# Mutating a nanobody against a bacterial nucleotidyltransferase domain

The target was a bacterial polymerase beta nucleotidyltransferase domain-containing protein.

Target sequence: MTTEQQIVATFLPFAPEKIILFGSQAHGGNDEFSDIDLIIVYKTEKRFMDRLRDLYMAWNFSKAVDILAYTPDEFNMMIRENPFIQDAVANGKTLYARPH

Starting nanobody (both chains numbered sequentially): QVQLQESGGGLVQAGGSLRLSCAASGRTDGIYAMGWFRQAPGKEREFVAAVNLFIGTTYNADSVKGRFTISRDNAKNTVSLQMNSLKPEDTAVYYCAARAVDDDQPIVHIYWGQGTQVTVSS

All structures and binding effects here are model predictions, not experimental findings.

## Ala98 to Tyr and Asp104 to Arg

Ala98 to Tyr with Asp104 to Arg, both in CDR3, drew a predicted call of worse. Ala98 had only grazed the target's Phe33, and Asp104 had no consistent partner. The variant could not be placed reliably on the target, so contacts could not show whether the added bulk or the reversed charge was responsible.

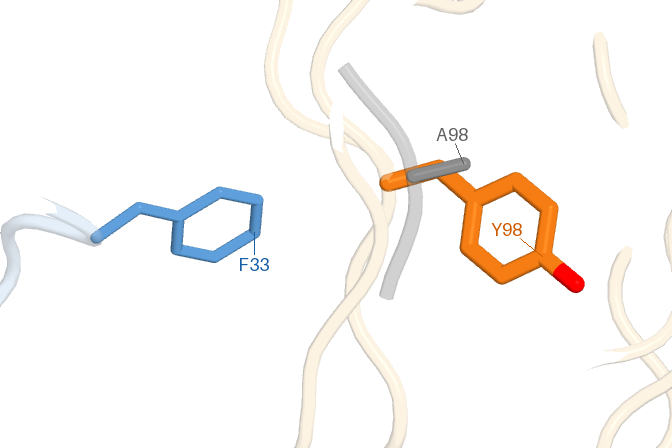
Ala98 to Tyr near target Phe33, with the old side chain in gray, the new one in orange and the target in blue. Dashes in these pictures mark polar contacts in a single prediction; the text follows the consensus of the predictions, so the two can differ.

## Val101 to Trp

Val101 to Trp, placed in the starting design, seemed unfavorable to predicted binding. This CDR3 valine had rested against the target's hydrophobic Phe48 and Met49. The much larger tryptophan may have been hard to accommodate, though the modelled complex was too uncertain to tell.

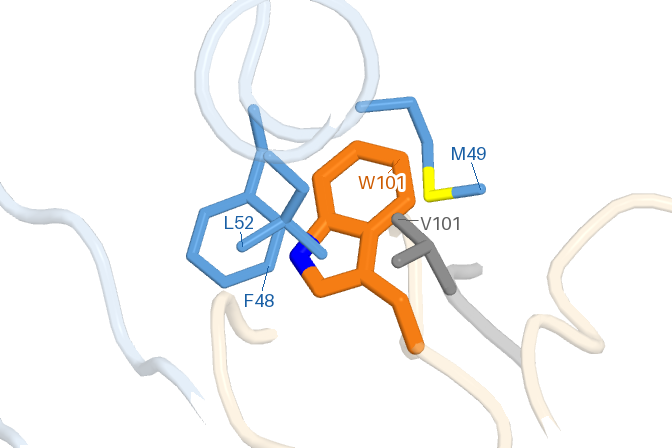
Val101 to Trp beside target Phe48, Met49 and Leu52.

## Pro106 to Leu

The Pro106 to Leu change in CDR3 seemed to help predicted binding. Leucine kept proline's contacts with target Phe48 and Tyr70, including the backbone hydrogen bond to Tyr70, and touched Glu74 in place of Met78. Elsewhere, binder Glu44 gained a hydrogen bond to target Asn30, while binder Tyr32 and Val108 lost some packing.

A longer, more flexible hydrophobic side chain may have fitted this aromatic patch better. The variant became the template for further mutations.

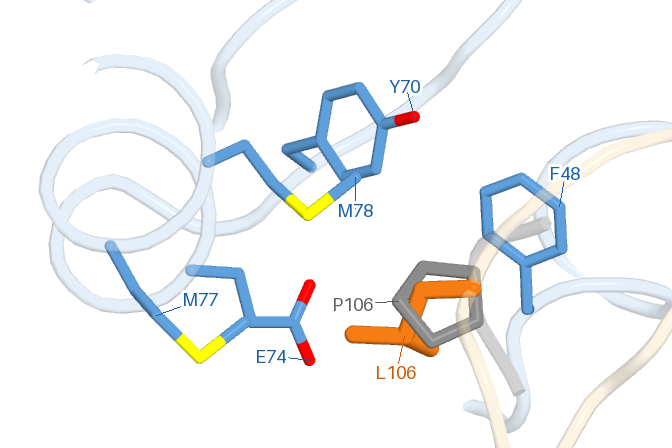
Pro106 to Leu among target Phe48, Tyr70, Glu74 and Met78.

## Met34 to Val and Arg99 to Asn

Met34 to Val with Arg99 to Asn was likely neutral for predicted binding, relative to the template. Position 34 in CDR1 only brushed target Phe33 either way. In CDR3, Asn99 still touched Phe33 but gave up arginine's salt bridge to target Asp66, suggesting that this bridge was dispensable here. Neither mutation was kept.

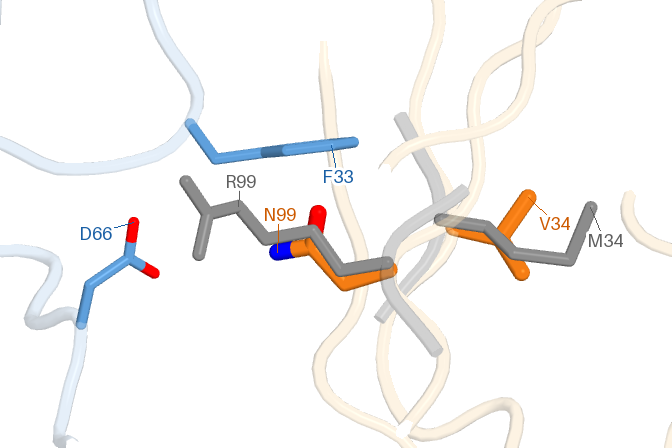
Arg99 to Asn and Met34 to Val near target Phe33 and Asp66.

## Asp103 to Val

For Asp103 to Val in CDR3, the predicted call was worse. Aspartate had hydrogen-bonded to the backbone of target Phe48 and Met49, whereas valine made no lasting contact. A carboxylate can accept hydrogen bonds from backbone amides and a hydrocarbon side chain cannot, which probably explained the drop. Asp103 stayed.

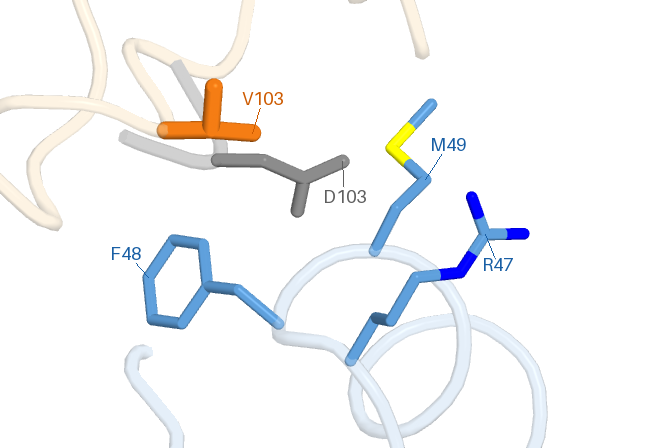
Asp103 to Val beside target Arg47, Phe48 and Met49.

## Val101 to Ile and Asp103 to Ile

Putting Val101 to Ile and Asp103 to Ile into the template seemed strongly unfavorable to modelled binding. Ile101 kept target Phe48 and Met49 and also reached Leu52, but Ile103 lost the backbone hydrogen bonds. Binder Leu106 and Trp112 also lost their packing against target Tyr70 and Asp31, respectively. The loss at 103 echoed the valine variant, although the two mutations' effects could not be separated.

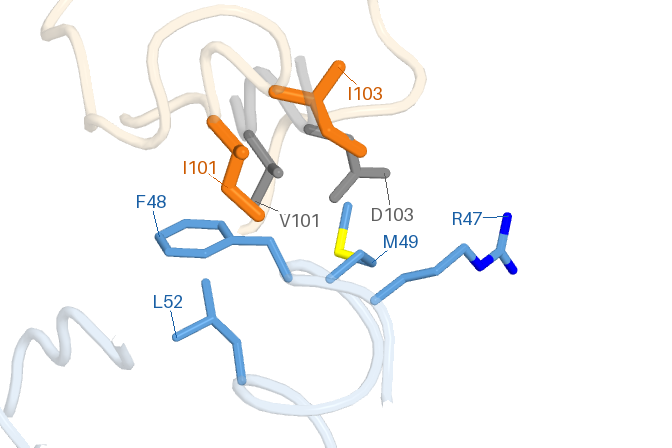
Val101 to Ile and Asp103 to Ile near target Arg47, Phe48, Met49 and Leu52.

## Val101 to Trp alongside Leu106

The Val101 to Trp change, now made in the Leu106 template, seemed to hurt predicted binding. Tryptophan lay against target Phe48 and Tyr70 and gave up Met49. Binder Leu106 lost those same aromatic partners, and Asp103 lost its bond to the Met49 backbone. The large ring apparently competed with its own neighbors, and new contacts from binder Tyr32 did not compensate. Valine remained.

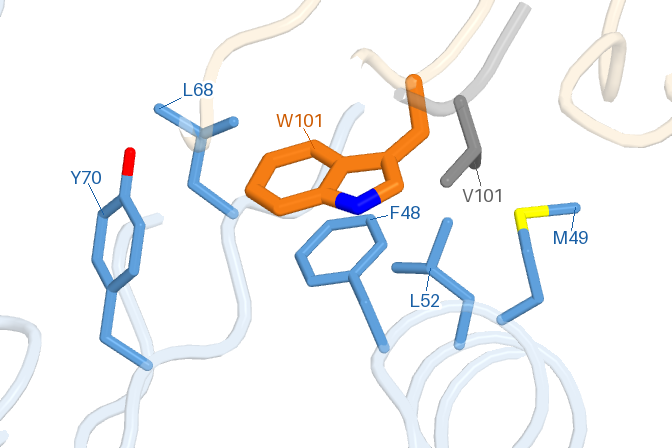
Val101 to Trp among target Phe48, Met49, Leu52, Leu68 and Tyr70.

## Phe54 to Tyr and Tyr59 to Ala

Phe54 to Tyr with Tyr59 to Ala, both in CDR2, was likely detrimental to predicted binding. Phe54 had nestled against target Met49, Leu52, Arg53 and Tyr56, and tyrosine lost Met49. Binder Tyr59 had covered the target's Ser62, Lys63 and Ala64, while alanine only skimmed Ala64. Either loss could have mattered, and the pair was dropped.

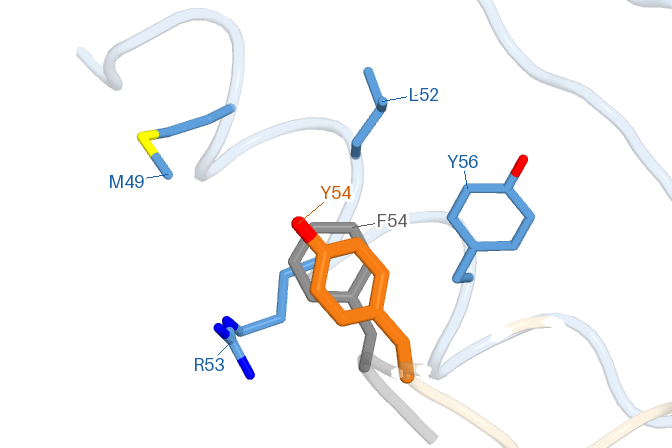
Phe54 to Tyr beside target Met49, Leu52, Arg53 and Tyr56.

## Phe54 to Tyr

On its own, Phe54 to Tyr got a predicted call of worse. The Met49 contact disappeared again, suggesting that the added hydroxyl suited this largely hydrophobic patch poorly. This mutation was enough to set the design back, leaving the cost of Tyr59 to Ala unknown.

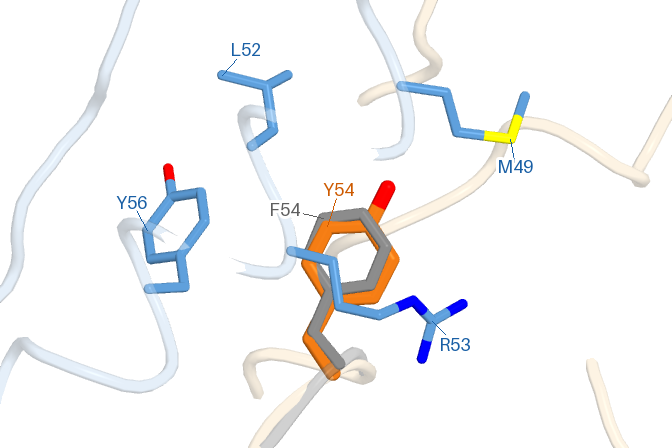
Phe54 to Tyr alone, with target Met49, Leu52, Arg53 and Tyr56.

## Thr57 to Arg and Asp103 to Glu

In the template, Thr57 to Arg with Asp103 to Glu seemed favorable to predicted binding. Thr57 in CDR2 had no regular partner, but arginine reached the backbone of target Trp59 with a hydrogen bond. Glu103 preserved aspartate's backbone bonds, leaned against target Arg47 and Phe48, and formed a salt bridge with Arg47.

Longer side chains plausibly helped at both sites, though neither was tested alone. The binder's Glu44 bond to target Asn30 was lost despite the improvement, so it seemed unimportant. This variant became the template.

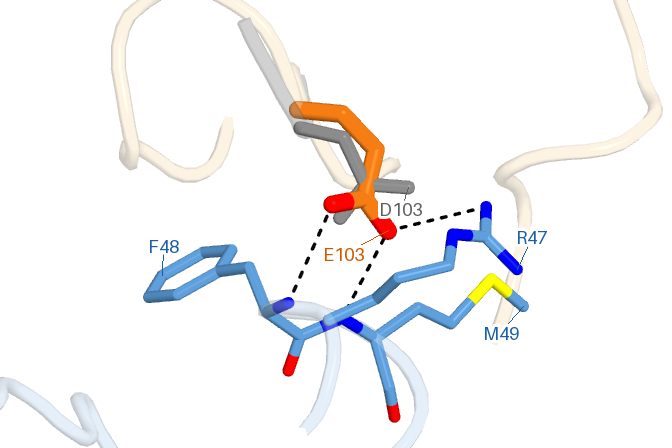
Asp103 to Glu beside target Arg47, Phe48 and Met49.

## Ala50 to Val and Phe54 to Pro

The Ala50 to Val and Phe54 to Pro changes in CDR2 seemed to hurt predicted binding badly. Val50 gained contact with target Phe33, but Pro54 retained only Arg53 from phenylalanine's patch. Binder Glu103 also lost part of its hold on target Arg47 and Phe48. Proline probably left the hydrophobic surface uncovered and may have distorted the loop, though valine's share was unknown. Both were discarded.

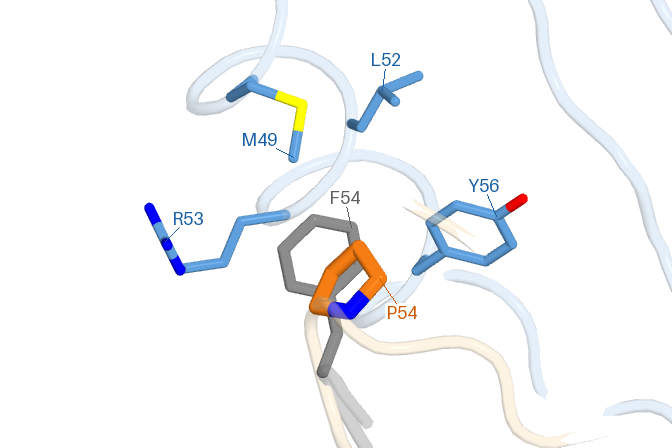
Phe54 to Pro near target Met49, Leu52, Arg53 and Tyr56.

## Tyr32 to Lys, Leu106 to Pro and Ile107 to Val

Together, Tyr32 to Lys, Leu106 to Pro and Ile107 to Val were likely very detrimental to modelled binding. Lys32 in CDR1 kept target Leu52 and Tyr56, adding a salt bridge to Asp66 and a hydrogen bond to the Ile67 backbone. Pro106 traded target Glu74 back for Met78, and the previously peripheral position 107 now met Phe84 and Ile85.

Meanwhile, binder Glu103 lost much of its contact with target Arg47 and Phe48. That, and undoing the helpful leucine, may have outweighed the new bonds. The template stood.

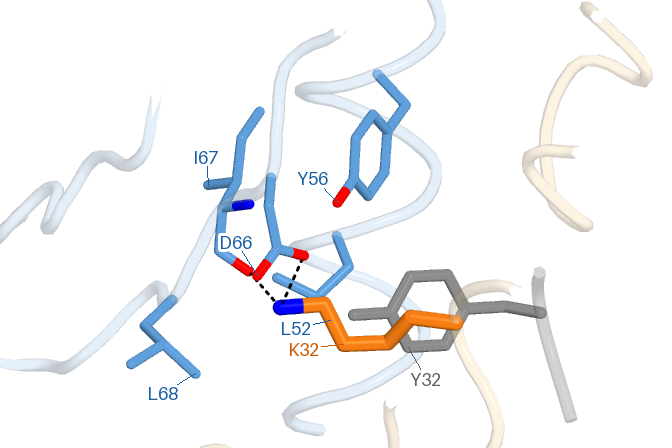
Tyr32 to Lys among target Leu52, Tyr56, Asp66 and Ile67.

## Ala33 to Lys, Arg99 to Lys and Ile107 to Thr

For Ala33 to Lys, Arg99 to Lys and Ile107 to Thr, the predicted call was better. Ala33 in CDR1 had made no stable contact. Lysine stretched along target Phe33 and Tyr56, hydrogen-bonded to Tyr56 and the Val65 backbone, and formed a salt bridge with Asp66. Lys99 kept its own bridge to Asp66 and touched target Phe33, while Thr107 stayed peripheral.

Lysine's hydrocarbon stem and charged tip suit aromatic rings beside an acid, making Lys33 a plausible contributor, though it was not isolated. All three mutations entered the template.

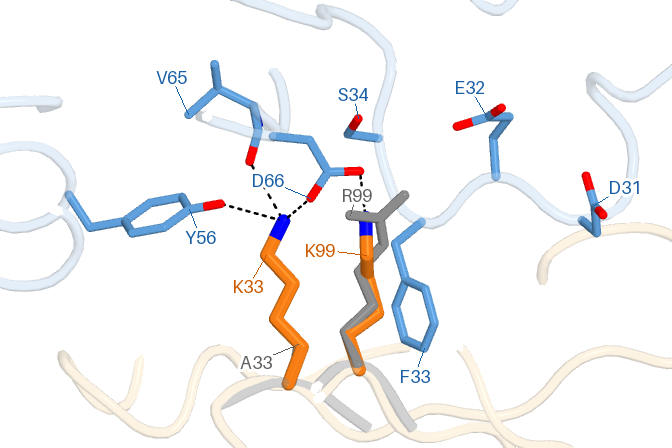
Arg99 to Lys and Ala33 to Lys near target Phe33, Tyr56, Val65 and Asp66.

## Ile110 to Val

Ile110 to Val in CDR3 seemed inconsequential for predicted binding. The shorter side chain nearly lost touch with target Phe33, perhaps tolerably because other binder residues still surrounded that ring. Isoleucine was retained.

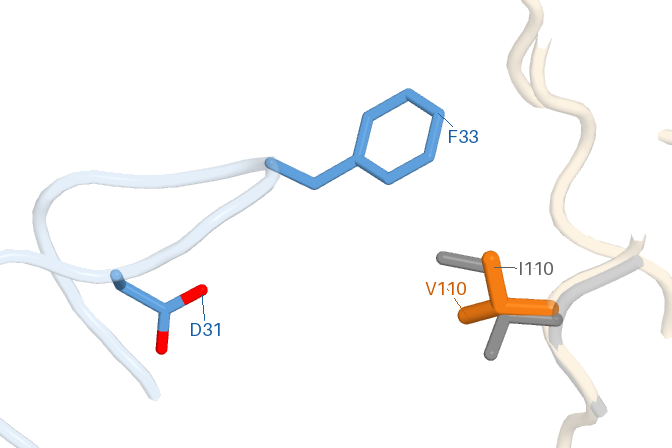
Ile110 to Val near target Asp31 and Phe33.

## Tyr59 to Asp, Ala97 to Gly and Leu106 to Ile

The Tyr59 to Asp, Ala97 to Gly and Leu106 to Ile changes seemed to hurt predicted binding severely. Asp59 still touched target Ala64, but Gly97 in CDR3 largely let go of target Phe33. Ile106 kept the backbone bond to Tyr70 while shifting its packing from Phe48 to Tyr70. Binder Tyr32 and Lys33 both lost packing against target Tyr56.

Thinner coverage of these aromatic residues may have been the cost, but no single mutation could be blamed. None was kept.

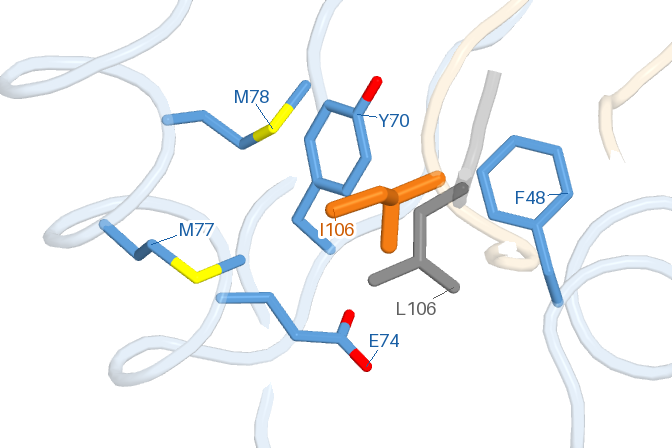
Leu106 to Ile among target Phe48, Tyr70, Glu74 and Met78.

## Lys33 to Met, Glu103 to Asn and Leu106 to Ile

Relative to the template, Lys33 to Met, Glu103 to Asn and Leu106 to Ile were likely highly detrimental to predicted binding. Met33 kept only target Phe33, losing lysine's salt bridge and hydrogen bonds. The shorter, neutral Asn103 lost the bonds to the target's Phe48 and Met49 backbone. Ile106 retained Phe48 this time but exchanged Met78 for Tyr70. Removing both charged anchors was a plausible cause, and the template was unchanged.

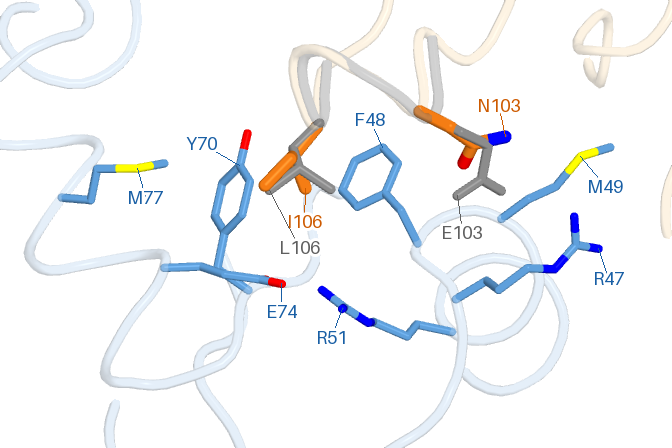
Leu106 to Ile and Glu103 to Asn near target Arg47, Phe48, Met49, Tyr70 and Glu74.

## Met34 to Val and Phe54 to Leu

Met34 to Val with Phe54 to Leu drew a predicted call of no real difference. Position 34 again only grazed target Phe33. Leu54 held all of phenylalanine's partners, including target Met49, which tyrosine and proline had lost. This suggested that nonpolar coverage mattered more than an aromatic ring. The pair was not adopted.

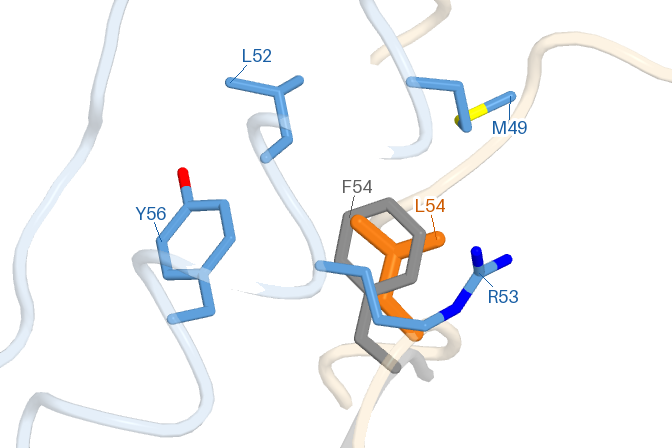
Phe54 to Leu beside target Met49, Leu52, Arg53 and Tyr56.

## What this target wants from a binder

The best design carried Ala33 to Lys, Thr57 to Arg, Arg99 to Lys, Asp103 to Glu, Pro106 to Leu and Ile107 to Thr. Its predicted binding was far better than the starting nanobody's, with a confidently modelled interface.

Final sequence: QVQLQESGGGLVQAGGSLRLSCAASGRTDGIYKMGWFRQAPGKEREFVAAVNLFIGRTYNADSVKGRFTISRDNAKNTVSLQMNSLKPEDTAVYYCAAKAVDEDQLTVHIYWGQGTQVTVSS

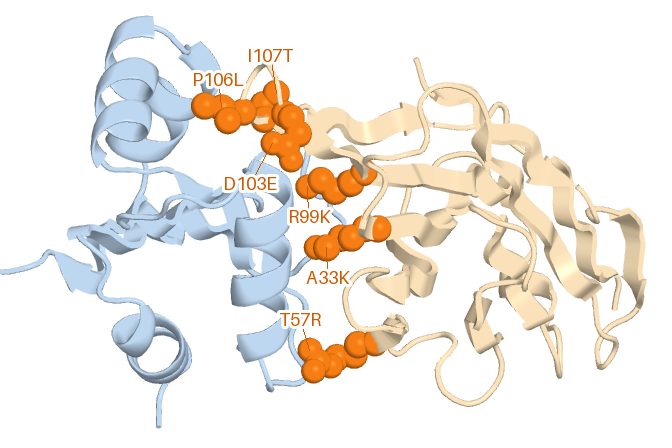
The final complex, with the target in pale blue, the binder in pale orange and the side chains that differ from the start as orange spheres.

The predictions favor well-fitted hydrophobic side chains over the target's nonpolar patches: Phe or Leu at binder position 54 against Met49, Leu52 and Tyr56, a compact Val101 against Phe48 and Met49, and Leu106 between Phe48 and Met78. Target Phe33 was surrounded by binder residues including Phe37, Ala50, Ala97 and Ile110, the last of which tolerated shortening.

They also favor precisely placed polar groups: an acid at binder position 103 for the target's Phe48 and Met49 backbone, Lys33 reaching Tyr56, Val65 and Asp66, and Arg57 reaching the Trp59 backbone. Support for Lys33, Arg57 and Glu over Asp at 103 came only from combined mutations. Binder position 99 appeared more forgiving.

The predictions argue against Trp at 101, Tyr at 54 and a hydrophobic residue at 103. Pro at 54 and Ile at 106 also warrant caution, though both appeared only in combinations. New contacts were no guarantee of better predicted binding, particularly when existing ones were lost in exchange.